Client: My target is a DUF2922 domain-containing protein from Latilactobacillus, possibly just one domain of it: MVKLFFNDGSKIALQQNDTLSAFGSTNGSRHKLTIKDCAAADIVAKISHFVKDTPAFILENSPSETYHSSNLIMITTR

The starting design is an 83-residue minibinder: MTKEEVVELAREFFSEKDGIKVYLYKNGIIIDKKDQGAVTLMIEDDEFKMEGEIDDKIIALSEAPATEDMARKLFRNLREEIQ

Predicted starting complex, target first:
């Protein structure tokens, strides 16, 4: 389980196989990150890289909410 | 808010209480929880990094908060996660 903390006090928990998908047309390709079984340090690093390249993203299984990477303040595991 | 200002604000949220020690550096701090690990907050080569592991939690952030309100929320959340 990975937690993302946002500046409005909200938190989201990412479960196994949850997918973050880039929102908007900032580049010409779709960027996705799926939460898979790998070392916790690897998934934190992948999320950090994804949010640096992606100004806004959605959860694919709940795409009605858009999350803004500039509002993300902390990433934790477990 | 500058990266340096973020680092200075962190000193307000952490004290040598409850088994937590803060080690001060010119361009960063280390928040050390006795026998459980540490989180490092540093500015290196114009890059802000917060990373570490305490009590089996990996904690990371590679972008500095843009505002004082975001920075205060970051450190409040960090303090709560490592208690």
């Amino acid at each position: 389980m990975v937690k993302l903390f946002f500046n409005d006090g909200s938190k989201i928990a990412l479960q196994q196989n949850d997918t973050l998908s880039a929102f908007g047309s900032t580049n010409g390709s779709r960027h996705k990150l799926t939460i898979k079984d790998c070392a916790a340090a690897d998934i934190v690093a992948k999320i950090s890289h994804f949010v640096k390249d992606t100004p806004a993203f959605i959860l694919e299984n709940s795409p009605s909410e858009t999350y803004h990477s500039s509002n993300l303040i902390m990433i934790t595991t477990r | 808010m500058t990266k340096e200002e973020v680092v200075e604000l962190a000193r307000e949220f952490f004290s040598e209480k409850d088994g937590i020690k803060v080690y001060l550096y010119k361009n960063g701090i280390i928040i050390d929880k006795k026998d459980q690990g540490a989180v490092t907050l540093m500015i290196e080569d114009d890059e802000f990094k917060m990373e570490g592991e305490i009590d089996d939690k990996i904690i990371a952030l590679s972008e500095a908060p843009a505002t004082e309100d975001m920075a205060r929320k970051l450190f409040r959340n960090l303090r709560e996660e490592i208690q």

How does it sit on the target?

Consultant: It has no reliably predicted placement, so there are no starting contacts to trust. All structures and binding effects here come from computation rather than measurement.

Client: What happens with D56Q in a binder loop, K57Y in strand 5 and K73H in helix 2?

Consultant: The predicted effect is neutral, so the start stays the best design so far. This variant does take up a defined position: Y57 lies against target T77 and R78, H73 meets target G9 and I73, and Q56 grazes target T77. These contacts don't explain why there is no gain.

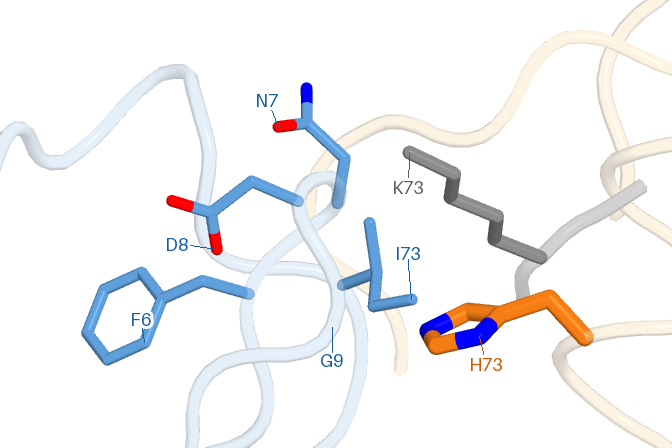
Binder K73H near target N7, G9 and I73, with the old side chain gray, the new one orange and target residues blue. Only one of the repeated predictions is pictured each time, with dashes for its possible hydrogen bonds; some don't hold up in repeat predictions, and the text doesn't count them.

Client: And K73H alone?

Consultant: It comes out about level with the start. Histidine is shorter than lysine and mostly uncharged, but neither version docks convincingly.

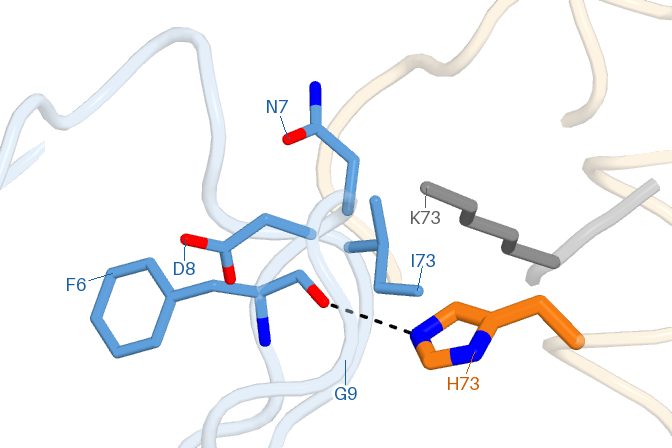
Binder K73H with target F6, N7, D8, G9 and I73.

Client: What about I58P, in strand 5?

Consultant: That is computed to be unfavorable. The placement remains uncertain, but proline lacks the backbone NH that strands use for pairing, which may be the cost.

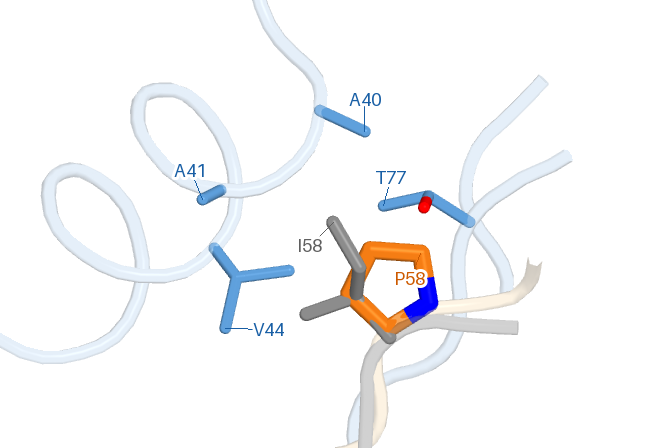
Binder I58P with target A40, A41, V44 and T77.

Client: Suppose I58P comes with S62R and E63T in the following loop.

Consultant: This variant also falls behind the start in the prediction, with no dependable contacts. Making the loop more positive apparently fails to offset the proline.

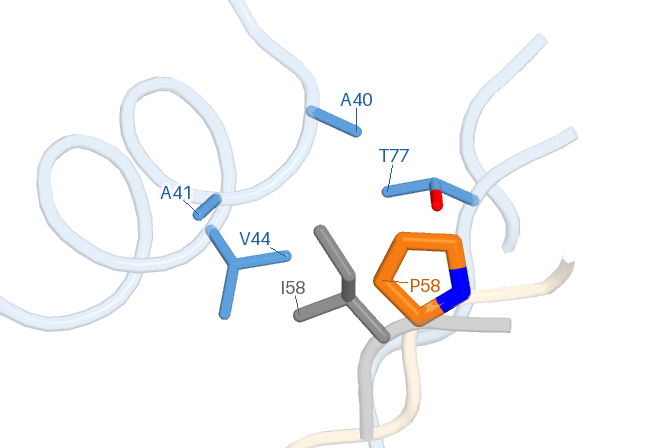
The I58P substitution beside target A40, A41, V44 and T77.

Client: How does E81L, in helix 2, fare?

Consultant: It is expected to be a weaker binder than the start. Leucine suits a helix, so losing the carboxylate may be what matters, though no settled complex shows this.

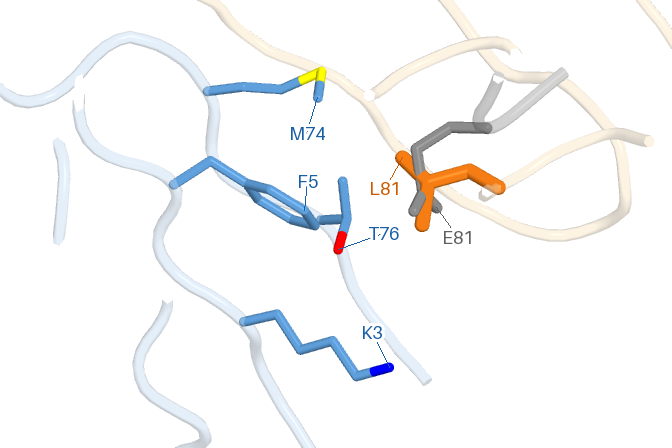
Binder E81L with target K3, F5, M74 and T76.

Client: And an aromatic there, E81W?

Consultant: The predicted effect is negative too. Tryptophan offers a broad nonpolar surface in place of the charge, yet the binder still finds no clear seat.

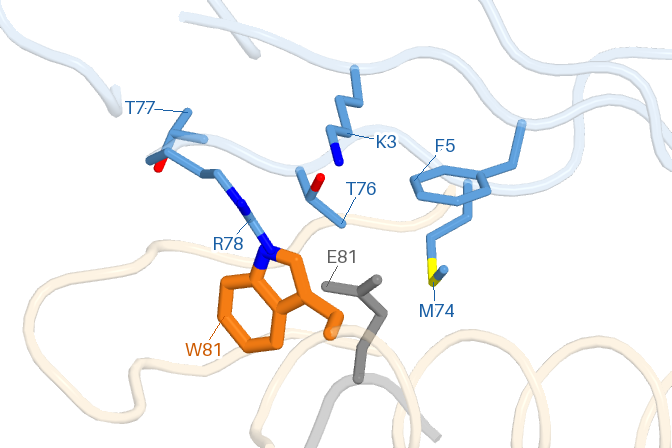
Binder E81W with target residues including K3, F5 and R78.

Client: What do M70S, K73V and E81H do together in helix 2?

Consultant: They leave the prediction about where it starts. Binder positions 70 and 73 get shorter side chains and 81 loses its acid. With the docking unresolved, I can't tell whether each is harmless or their effects cancel.

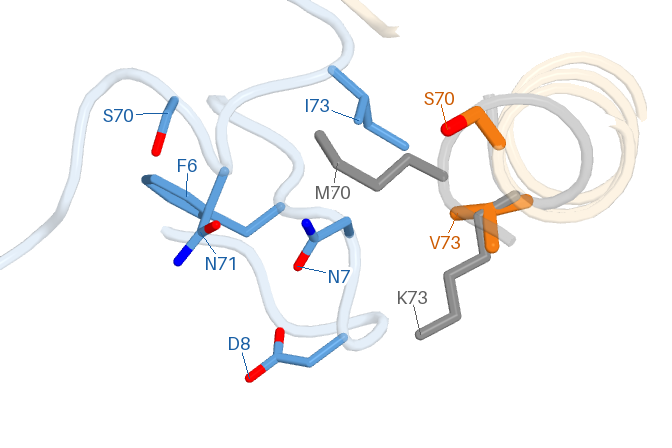
Binder K73V and M70S with target residues including N7, S70 and I73.

Client: Back in strand 5, what about L61Y?

Consultant: It is computed to be roughly neutral. A phenol ring replaces a branched aliphatic side chain, and the binder's position stays undetermined.

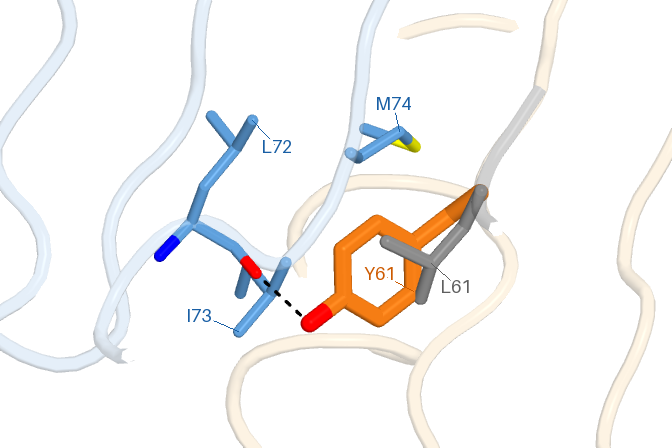
Binder L61Y with target L72, I73 and M74.

Client: And tyrosine in helix 2, E81Y?

Consultant: That comes out behind the start in the prediction. There are no trustworthy contacts, but leucine, tryptophan and tyrosine all losing suggests that this position prefers glutamate to hydrophobic bulk.

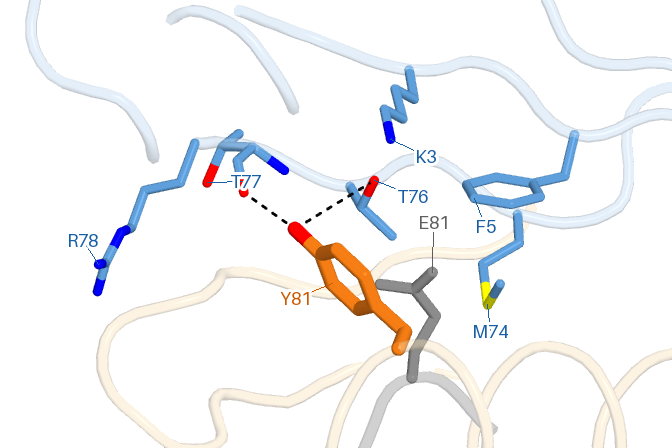
Binder E81Y with target residues including K3, F5 and T76.

Client: How about E63D in the loop, with M70S and L78W in helix 2?

Consultant: The combination is computed to be unfavorable, and its placement is unclear. Shrinking one helix side chain while enlarging another could disturb the binder's own packing, but the blame can't be assigned.

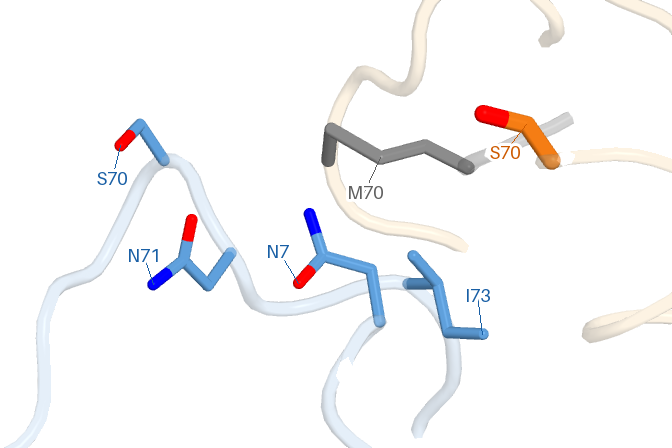
Binder M70S with target N7, S70, N71 and I73.

Client: What does L78E do alone?

Consultant: A weaker binder than the start is expected. No reliable interface explains it; perhaps the leucine helps hold helix 2 against the binder's sheet, where burying a charge would be costly.

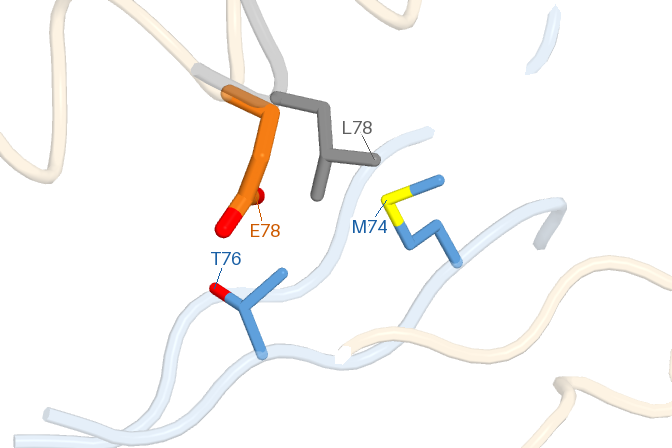
Binder L78E near target M74 and T76, with the old binder laid onto the new pose.

Client: And I58N in strand 5, with N77V and E81M in helix 2?

Consultant: The predicted effect is negative, again without a settled complex. The strand trades a strand-favoring hydrophobic residue for a polar one, while the helix loses an amide and an acid. Any of these could contribute.

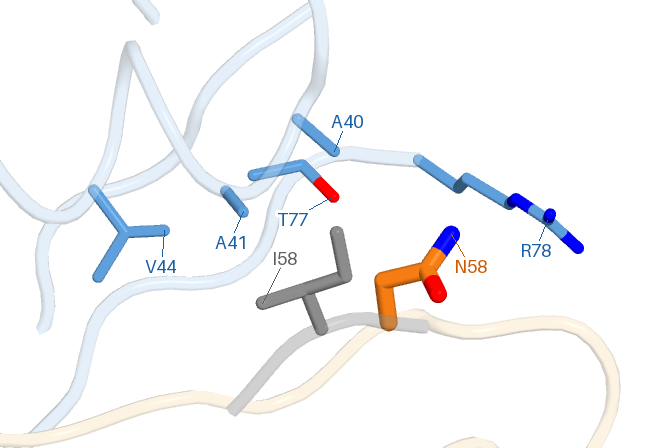
Binder I58N with target A40, A41, V44, T77 and R78.

Client: What about K57Y, A60D and L61N, all in strand 5?

Consultant: This variant comes out behind in the prediction, leaving the start as the best design so far. Its contacts are uncertain, but aspartate and asparagine are poor strand formers and may destabilize this segment.

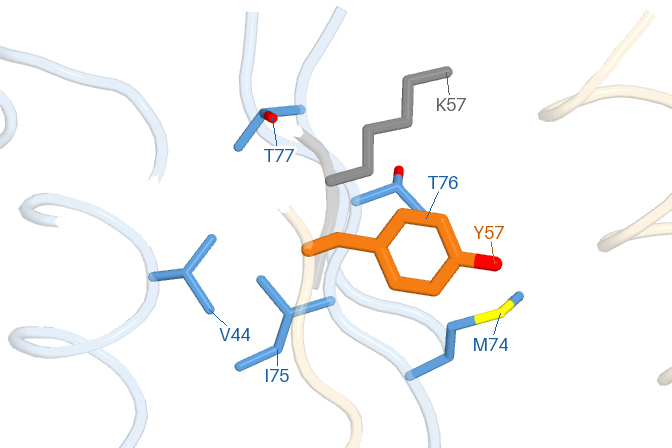
Binder K57Y near target V44, T76 and T77, with the old binder superimposed on the new pose.

Client: And K57M by itself?

Consultant: It is expected to be a far stronger binder, and becomes the best design so far. Where the lysine version has no defined placement, M57 now rests against target T76 and R78. Plausibly, lysine is repelled by that arginine, while flexible, neutral methionine can lie along its nonpolar stem. Tyrosine also removes the charge without a gain, so shape may matter too, although it only appears alongside other substitutions.

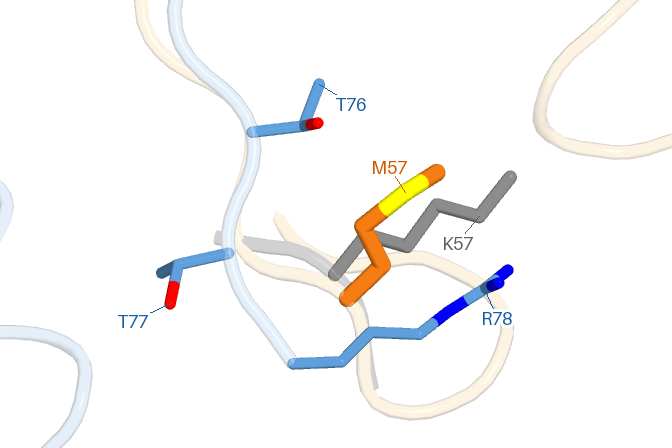
Binder K57M with target T76, T77 and R78.

Client: Keeping M57, what does D55W do in the preceding loop?

Consultant: It is computed to be unfavorable, so D55 stays. The aspartate brushes target R78, whereas tryptophan finds no lasting partner. Binder I58 also loses its packing against target T77, although binder E81 gains a hydrogen bond to target T76. An acid probably suits the neighborhood of that arginine better.

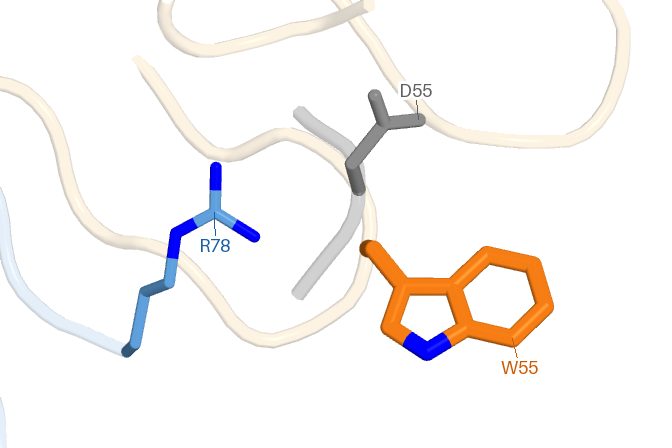
Binder D55W with target R78.

Client: What if I58Y, S62V and E63N are added to the K57M design?

Consultant: That comes out far ahead in the prediction and is now the best design so far. Like the isoleucine, Y58 sits against target helix residues A40, A41 and V44's general patch, and it keeps the backbone hydrogen bond with target T77. The difference is that its packing extends to V44 and no longer includes T77.

V62 preserves the serine's backbone bond with target I73 and its contact with target L72, while its other packing moves from I73 to I75. Where E63 only skims target L72, N63 hydrogen-bonds to the backbone of target S69 and L72, pairs backbone to backbone with L72, and leans on target S70.

Elsewhere, binder D55 gains a salt bridge and a backbone hydrogen bond with target R78, and binder E81 replaces E80 as the salt-bridge partner of target K11. Better nonpolar coverage and a more firmly anchored loop could both help, but no substitution can be credited separately.

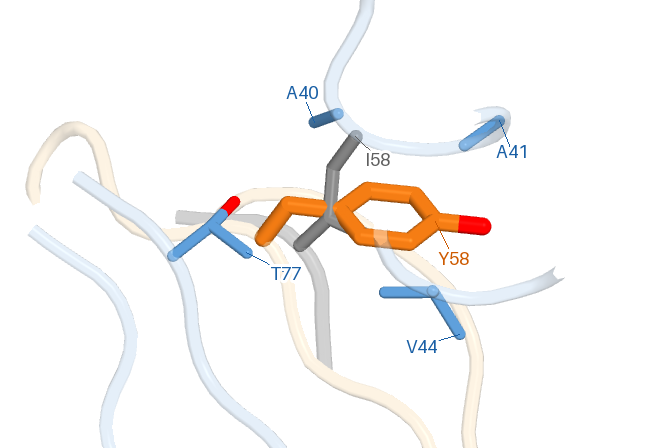
Binder I58Y with target A40, A41, V44 and T77.

Client: On that design, how does A60E in strand 5 fare?

Consultant: The prediction is essentially unchanged, and alanine is retained. Both residues touch target V44 and pair with the backbone of target I75. Glutamate adds a hydrogen bond to target S48, which may only repay the cost of taking water away from its charge.

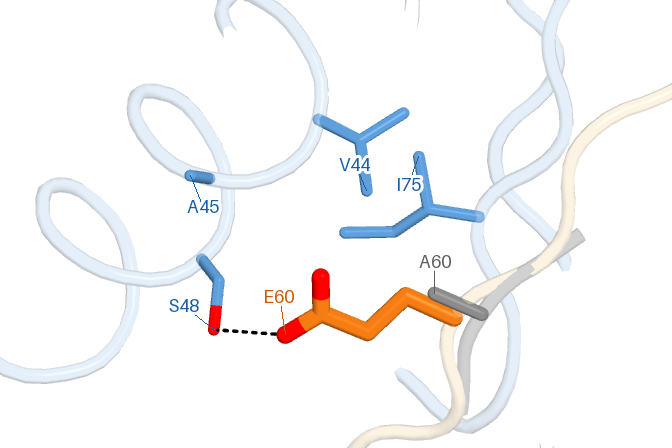
Binder A60E with target V44, A45, S48 and I75.

Client: And its neighbor, L61A?

Consultant: The predicted effect is positive, making this the best design so far. Leucine presses against target M74, while alanine only just reaches target I73 and M74. Binder M50, in strand 4, now packs against M74, suggesting that the smaller side chain makes room for it. The gain comes even though binder V62 loses its packing with target L72, and binder D55 and E81 lose backbone hydrogen bonds to target R78.

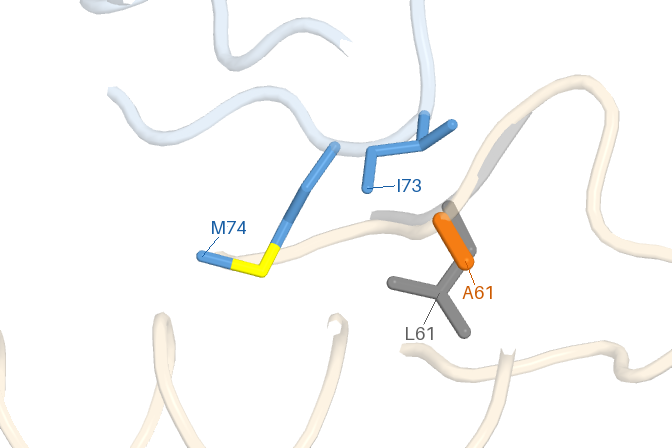
Binder L61A with target I73 and M74.

Client: Which design is best overall?

Consultant: The one carrying K57M, I58Y, L61A, S62V and E63N. It has a confidently predicted interface and is expected to be a far stronger binder than the start. Its sequence is: MTKEEVVELAREFFSEKDGIKVYLYKNGIIIDKKDQGAVTLMIEDDEFKMEGEIDDMYIAAVNAPATEDMARKLFRNLREEIQ

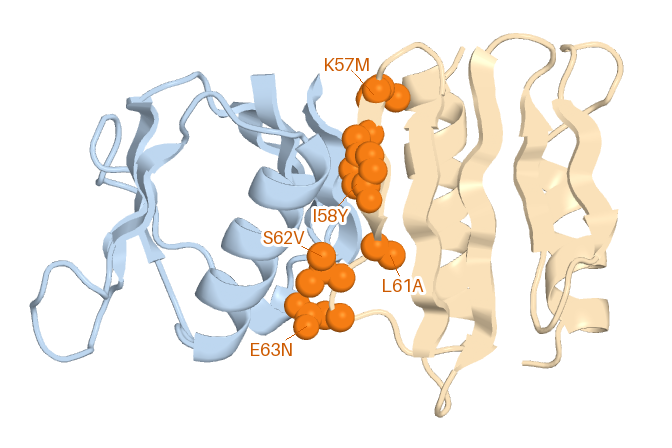
The whole final complex, with the target pale blue, the binder pale orange and side chains that differ from the start as orange spheres.

Client: So what does this target want from a binder?

Consultant: The predictions favor pairing with the target's strand, through backbone hydrogen bonds from binder Y58, A60 and V62 to target T77, I75 and I73, respectively. Mostly nonpolar side chains surround that pairing. The clearest individual preferences are methionine at binder position 57, against target T76 and R78, and a small residue at 61, with binder M50 and I59 covering target M74. Tyrosine at 58 against the target helix, valine at 62 and a hydrogen-bonding asparagine at 63 are favored as a set.

Binder helix 2 supplies the rest of the modelled interface. Its hydrophobic M70 and L74 cover target I73, its K73 hydrogen-bonds to target N7, and its N77 lies on target F5 and M74. Binder E81 forms salt bridges with target K3 and K11, which may explain the preference for an acid there.

On the binder, the predictions argue against proline at 58, tryptophan at 55, glutamate at 78 and large hydrophobic residues at 81. They also give no reason to add bulk for its own sake: glutamate at 60 makes an extra hydrogen bond without a gain, while trimming position 61 is computed to be favorable.